# Designing an antibody Fv against a Chthonomonas ferredoxin

The starting design is an antibody Fv whose heavy chain (HC) and light chain (LC) sit across strands and loops of a Chthonomonas protein, a ferredoxin subunit of the nitrite reductase and ring-hydroxylating dioxygenase family. Every structure and outcome here is a computed prediction, untested by experiment.

Target: MQWRRVAVAQMADLLPGRGLTVSLNEERECTLFLHEGRCYAVGSLCPHQNAPLCNGYLEEGEILVCRRHGFRFSLQTGECLTIGGYGIPTYPVEIEEASGTIFVSFLDDLS

Starting design: VH: QVQLKQSGPGLVQPSQSLSITCTVSGFSLTDVHVHWVRQSPGKGLEWLGVIDDDGSTNYNTPFTSRLSINKDNSKSQVFFKMNSLQSNDTAIYYCARVAIDSYSVMRYWGQGTLVTVSA VL: DILLTQSPVILSVSPGERVSFSCRASQSIGNNLHWYQQRTNGSPRLLIKYASTLADGIPSRFSGSGSGTDFTLSINSVESEDIADYYCQQGYDGTLTFGAGTKLELK

A model of the two together, with the target as the first chain:
Amino acid sequence: MQWRRVAVAQMADLLPGRGLTVSLNEERECTLFLHEGRCYAVGSLCPHQNAPLCNGYLEEGEILVCRRHGFRFSLQTGECLTIGGYGIPTYPVEIEEASGTIFVSFLDDLS
Amino acid sequence: QVQLKQSGPGLVQPSQSLSITCTVSGFSLTDVHVHWVRQSPGKGLEWLGVIDDDGSTNYNTPFTSRLSINKDNSKSQVFFKMNSLQSNDTAIYYCARVAIDSYSVMRYWGQGTLVTVSA
Amino acid sequence: DILLTQSPVILSVSPGERVSFSCRASQSIGNNLHWYQQRTNGSPRLLIKYASTLADGIPSRFSGSGSGTDFTLSINSVESEDIADYYCQQGYDGTLTFGAGTKLELK
Repeated sequence: MQWRRVAVAQMADLLPGRGLTVSLNEERECTLFLHEGRCYAVGSLCPHQNAPLCNGYLEEGEILVCRRHGFRFSLQTGECLTIGGYGIPTYPVEIEEASGTIFVSFLDDLS
Repeated sequence: QVQLKQSGPGLVQPSQSLSITCTVSGFSLTDVHVHWVRQSPGKGLEWLGVIDDDGSTNYNTPFTSRLSINKDNSKSQVFFKMNSLQSNDTAIYYCARVAIDSYSVMRYWGQGTLVTVSA
Repeated sequence: DILLTQSPVILSVSPGERVSFSCRASQSIGNNLHWYQQRTNGSPRLLIKYASTLADGIPSRFSGSGSGTDFTLSINSVESEDIADYYCQQGYDGTLTFGAGTKLELK
């Protein structure tokens, strides 16, 4: 396993409150959300029955809500606020201010 | 090498059941979702359902009463069963692999299984 | 269900020509739209994921664009090996649907 830092999108590609799913590599993905000027990268699936999170919506307090059953997750920590023991992964995000390029870091499973 | 190999073609009588085994190699079934899709002249490509990494299933609404997908992680096998087949169920049936953190991107496909339902 | 409408049904081209395939969704699906190639007697082959990301191993002459409801797959210079059927597929709401396909053939 090796840390990788990948350019995934431009800040201009993000629409506030809407998910943008991006590739990390040929097997890995995450979903970006823009909330109050800050970009977050989280896992793309709700752990409850693997509902896609790209169509989720944001609530005040940096909360992502899955549309299938209303499960609520912190964008900062990935913790499920609805039921204990659930969570989604979060990924470090860096913005290159001069270009607006969004970078995401993840642990890559190299063969 | 990532591979999905399906059990061979079948001739099924009306009202009988279809069983297809998808045997996978090059990855663990606990790390992926496996979808089933069929392709017929009448309806084209049609999603049937999925079995997730944890064994949970989701079936397309028209098939919920007659479709059952199961797996055995230790044998690297996914089992597709559909009951009460009729002539319009004649199709090529595929299993397809999706990575654990994705839901809908079918990167790897089985070779397909032609199923013919006789009149 | 989210309906995907592909047009045209058939594209006839000469080698070296640019070609574009259209897929229109019955509601907004963001970027959750994937493109597949299927050659005669073959399984579907992923070309483009999430509207515009080229799948690994796919030639750079393929490209995808669009978001919301209108999506396009393009081949900038058709080769004989590109003769196949092309399908779009969505996964926005956890139910997967496919378009009816566009056949690419040689003139």

Numbering runs sequentially along each chain, and residues without a chain label belong to the target. HC CDR3 meets the charged stretch from E26 to E29 and reaches L45 and N50. The light chain lies against L20, T21 and S23, with its CDR3 on C54 and N55. Each variant is built on the best design so far, the incumbent, and compared with it.

1. LC Y50, in CDR2, rests against T21 and E29 and hydrogen-bonds to the latter. What does LC Y50R do? It ranks far worse, with no reliable binding pose. Although arginine could pair with glutamate, this strand surface probably prefers a more hydrophobic partner.

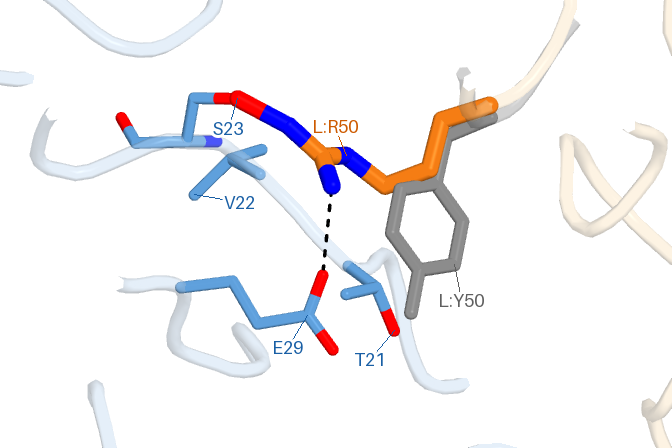
LC Y50R beside T21, S23 and E29, with the old side chain gray, the new one orange and target residues blue. Throughout, dashed lines are the polar contacts of just the one model drawn; the description keeps to bonds found in a majority of the models.

2. HC V105 grazes E29, and LC G94 brushes P52 and R68. How do the CDR3 loops take HC V105P/LC G94T? Predicted binding is much weaker, and the pose becomes uncertain. Adding proline or removing glycine restricts the backbone, so either mutation might distort its loop.

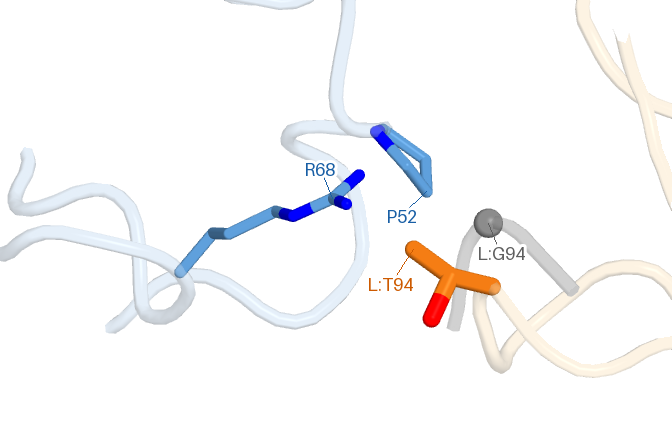
LC G94T near target P52 and R68.

3. What about HC N58T/LC Y92K, where the CDR2 asparagine skims R68 and the tyrosine lies on C54 and N55? The variant underperforms badly in silico and cannot be placed reliably. Lost aromatic packing is a plausible cause, though the mutations are not separated.

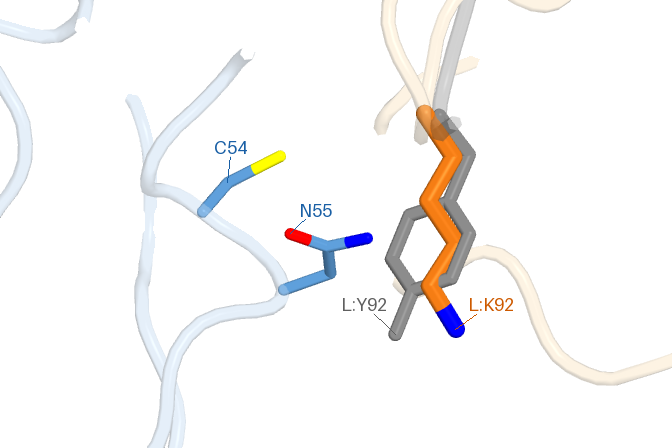
LC Y92K overlaid on the incumbent's pose, with target C54 and N55.

4. In CDR2, LC T53 just reaches S23, while LC D56 presses against E26, acid beside acid. Does LC T53D/D56R suit this surface? It ranks much worse, leaving no trustworthy pose to explain why. Any benefit of arginine near E26 may be outweighed by the new aspartate.

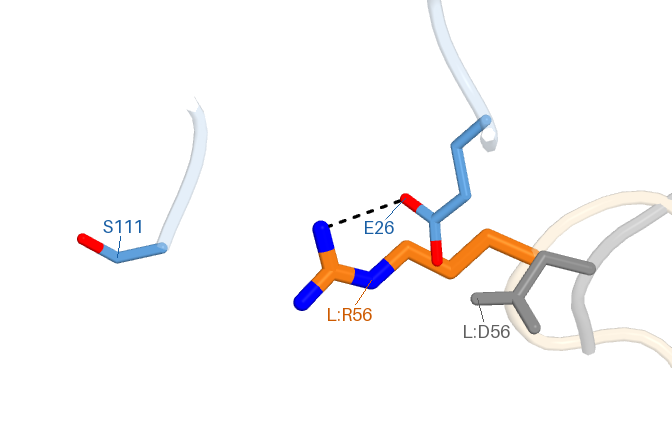
LC D56R with target E26 and S111.

5. HC I100, in CDR3, lightly touches L45, and LC Y92 covers C54 and N55. What follows from HC I100L/LC Y92V? Predicted binding weakens sharply, and no dependable pose emerges. Since the leucine swap is conservative, suspicion falls on valine, which lacks the ring's reach.

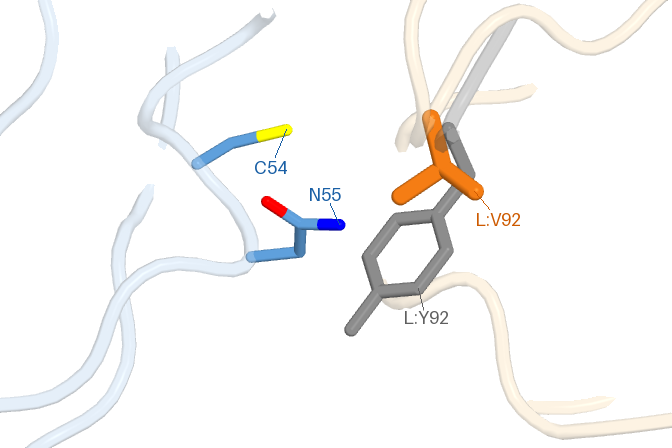
LC Y92V overlaid on the incumbent's pose, with target C54 and N55.

6. HC D52, in CDR2, hydrogen-bonds to N50, and LC D93, in CDR3, grazes P52 and N55. Can HC D52L/LC D93V trade both acids for hydrophobic residues? This pair ranks far worse, its placement unresolved. Either acid might support a polar contact or the shape of its loop.

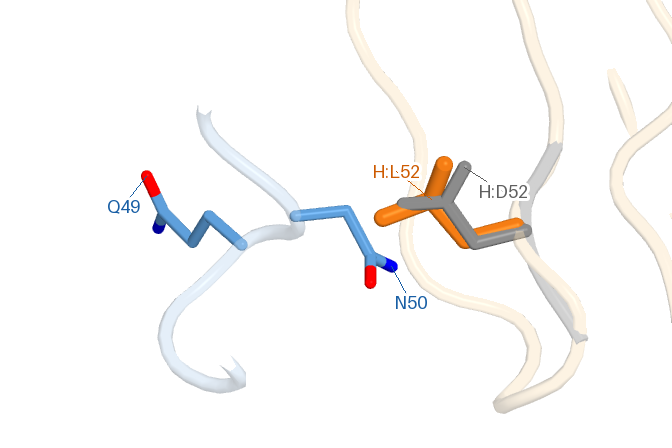
HC D52L overlaid on the incumbent's pose, with target Q49 and N50.

7. How does HC I100K/LC S28H fare, given that the isoleucine brushes L45 and the CDR1 serine has no lasting contact? It outperforms the starting design in silico and becomes the incumbent. The histidine lies against R18 and hydrogen-bonds to it, while the lysine still only brushes L45. The R18 contact probably drives the gain, despite HC D101 losing its bond to the E29 backbone.

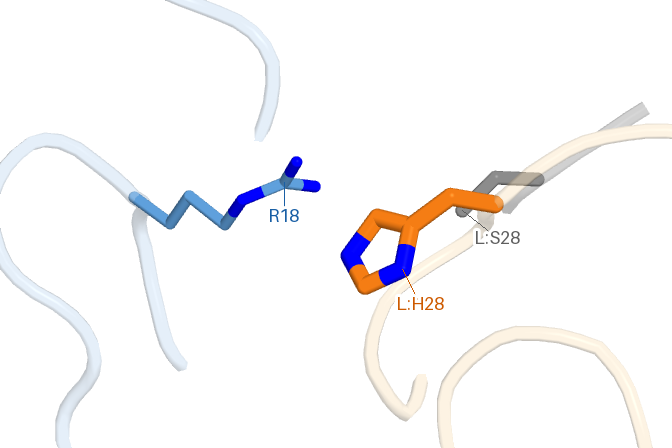
LC S28H beside target R18.

8. HC R107, in CDR3, forms a salt bridge with E26, whose backbone hydrogen-bonds to framework residue LC K49. What happens with HC R107N/LC K49V? Predicted binding is far weaker, without a credible pose. Removing both positive charges likely leaves this acidic loop poorly matched.

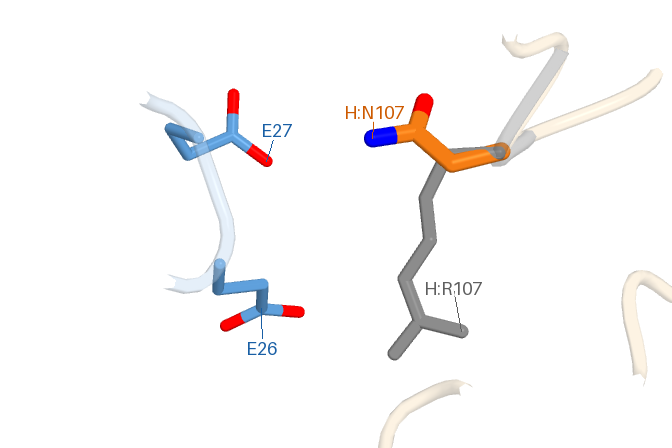
HC R107N overlaid on the incumbent's pose, with target E26 and E27.

9. HC A99, in CDR3, sits against E27. Is there room for HC A99I? The variant ranks worse. Isoleucine keeps that contact, and HC K100 gains packing and hydrogen bonds with E27, but the bonds from HC S102 to E29 and LC K49 to E26 disappear. The extra bulk seems to shift the loop unfavorably.

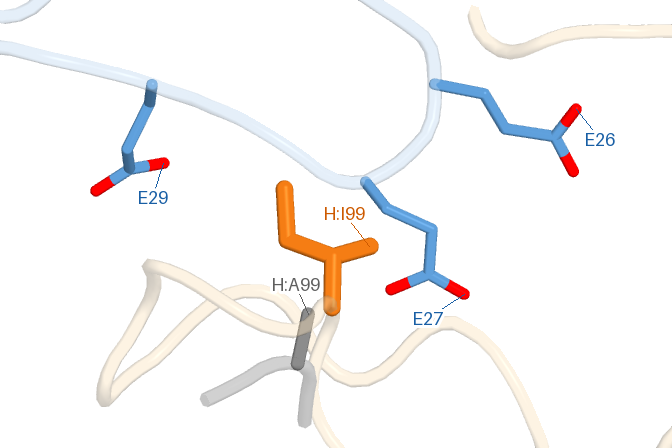
HC A99I among target E26, E27 and E29.

10. HC D52 hydrogen-bonds to N50, as LC Y50 does to E29. Where does HC D52L/LC Y50I land? It ranks about level, so the incumbent stays. Leucine contacts Q49 and N50, isoleucine spans T21, V22, S23 and E29, and HC H33 and LC K49 gain hydrogen bonds. These gains apparently offset the lost bonds, suggesting that LC D93V was the greater problem in variant 6.

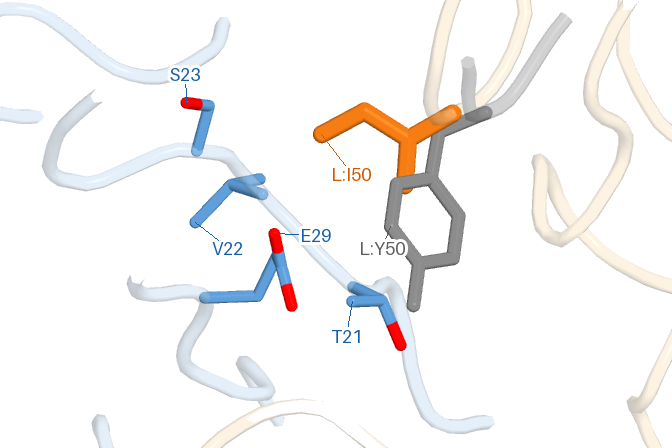
LC Y50I with target T21, V22, S23 and E29.

11. With HC D52 still bonded to N50 and LC G94 skimming P52 and R68, what does HC D52F/LC G94E bring? Predicted binding is stronger, and both mutations are carried forward. Phenylalanine rests on N50 without the hydrogen bond, while glutamate lies against P52 and forms a salt bridge with R68. That charge pairing is an attractive explanation, but the ring may contribute too.

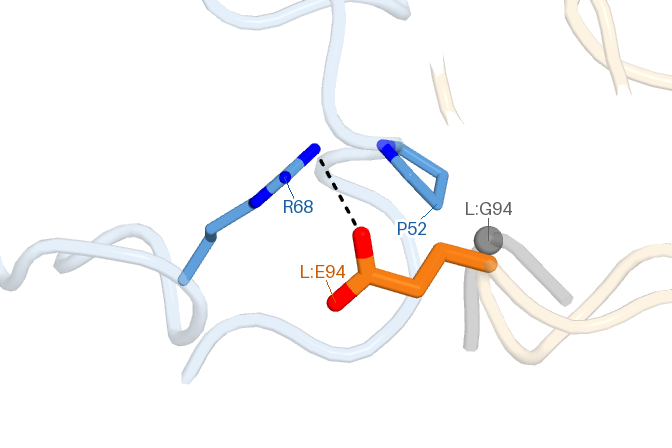
LC G94E near target P52 and R68.

12. HC F52 leans on N50, and LC H28 hydrogen-bonds to R18. Can leucine stand in for each, as HC F52L/LC H28L? The variant underperforms heavily in silico. HC L52 keeps the N50 contact, but LC L28 hardly reaches R18, and HC Y103 leaves P52. Since variant 10 tolerates HC L52, losing the histidine looks the likelier cause.

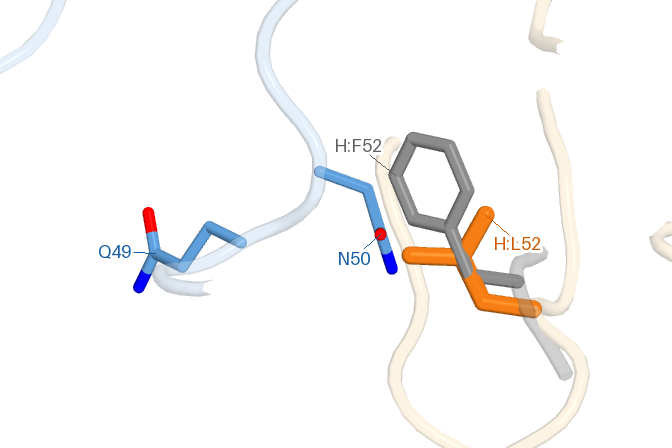
HC F52L beside target Q49 and N50.

13. LC G30, in CDR1, makes no persistent contact. What comes of giving it a side chain with LC G30N? It ranks better and takes over as incumbent. Asparagine nestles against L15 and R18, hydrogen-bonding to R18 and the backbones of G19 and C54, although LC K49 loses its bond to E26. An amide, both donor and acceptor, appears well suited to these loops.

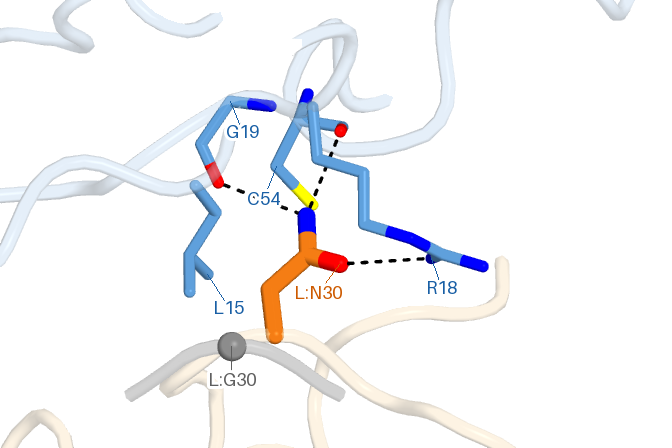
LC G30N among target L15, R18, G19 and C54.

14. In CDR3, HC R97 pairs with E27 and HC S102 hydrogen-bonds to E29. Does a conservative exchange, HC R97K/S102N, matter? Predicted binding is much weaker. Lysine preserves the salt bridge, whereas asparagine touches E29 without bonding to it. This points to the small hydroxyl, though it does not clear the lysine.

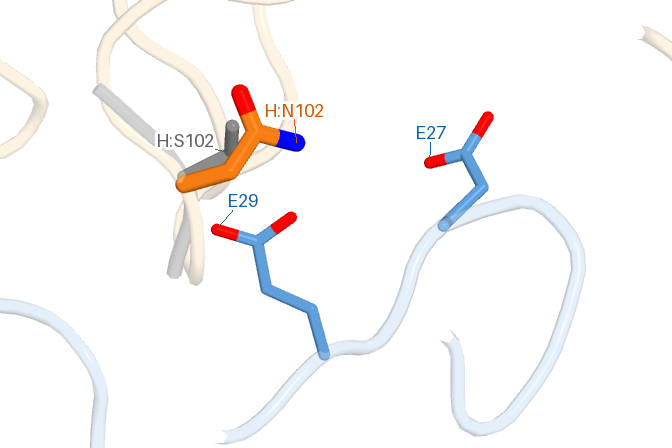
HC S102N beside target E27 and E29.

15. What of HC N58D/Y103R, where the asparagine grazes R68 and the CDR3 tyrosine covers L45 and P52? The ranking is essentially unchanged, and the incumbent remains. Aspartate gains a salt bridge with R68. The new arginine keeps P52 and bonds to the N50 backbone, but gives up L45 and brings positive charge near R68, so the effects may cancel.

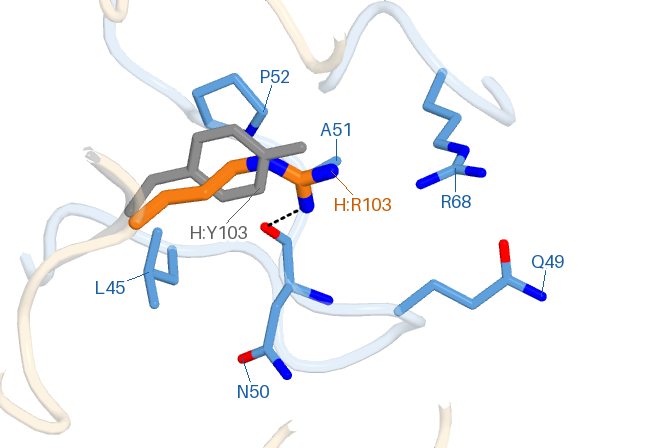
HC Y103R with target L45, N50, P52 and R68.

16. HC Y108, ending CDR3, brushes E27, while LC N30 bonds to R18, G19 and C54. How does HC Y108E/LC N30Y compare? It ranks far worse. Glutamate finds no stable partner, and the new tyrosine lies on R18 and G19 without the amide's hydrogen bonds. Bulk is probably a poor substitute for that network, though the HC mutation may also cost something.

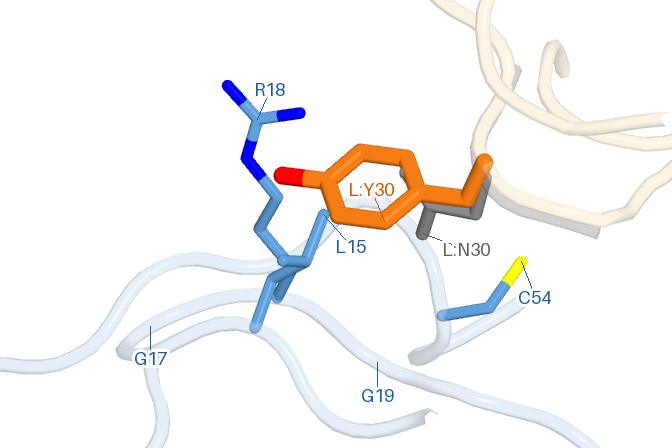
LC N30Y among target L15, R18, G19 and C54.

17. LC Y92 sets its ring against C54 and N55 and bonds to N55 through its backbone. What does LC Y92P do? In silico it underperforms by a wide margin. The backbone bond survives, but the packing goes, and LC N30 loses hold of L15 and R18. The ring may therefore also brace CDR1, consistent with the lysine and valine variants here.

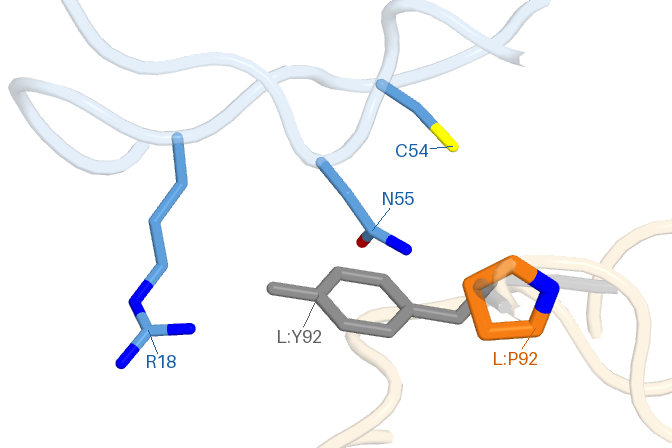
LC Y92P with target R18, C54 and N55.

The best design overall is variant 13, which carries HC D52F/I100K and LC S28H/G30N/G94E. It ranks far better than the start, and its interface is predicted with confidence.

Final design: VH: QVQLKQSGPGLVQPSQSLSITCTVSGFSLTDVHVHWVRQSPGKGLEWLGVIFDDGSTNYNTPFTSRLSINKDNSKSQVFFKMNSLQSNDTAIYYCARVAKDSYSVMRYWGQGTLVTVSA VL: DILLTQSPVILSVSPGERVSFSCRASQHINNNLHWYQQRTNGSPRLLIKYASTLADGIPSRFSGSGSGTDFTLSINSVESEDIADYYCQQGYDETLTFGAGTKLELK

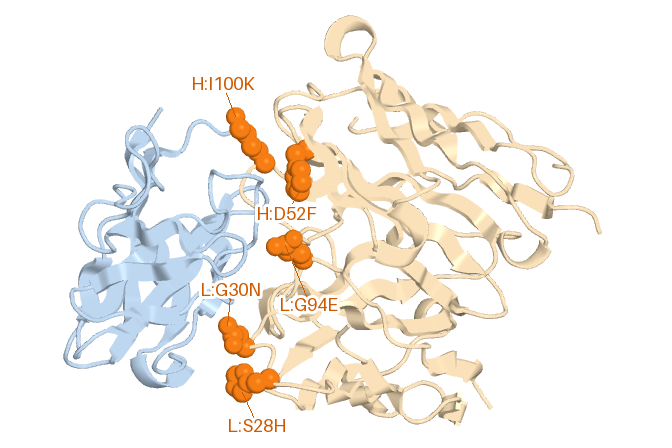
The final complex, with the target pale blue, the binder pale orange and side chains that differ from the start as orange spheres.

What, then, does this target want? Around R18, the predictions favor hydrogen-bonding side chains, histidine at LC 28 and asparagine at LC 30, with tyrosine at LC 92 covering nearby C54 and N55. Along E26 to E29, they favor keeping HC R97, HC R107 and LC K49 near the acids, HC D101 opposite R28, and small residues at HC 99 and 102. LC 50 suits tyrosine, or perhaps isoleucine, against the strands, while glutamate at LC 94 facing R68 is favored together with phenylalanine at HC 52 on N50.

The predictions argue against arginine at LC 50, extra bulk at HC 99 and losing the ring at LC 92. With less certainty, because the mutations come in pairs, they also discourage hydrophobic replacements beside R18 and stripping positive charge from around E26.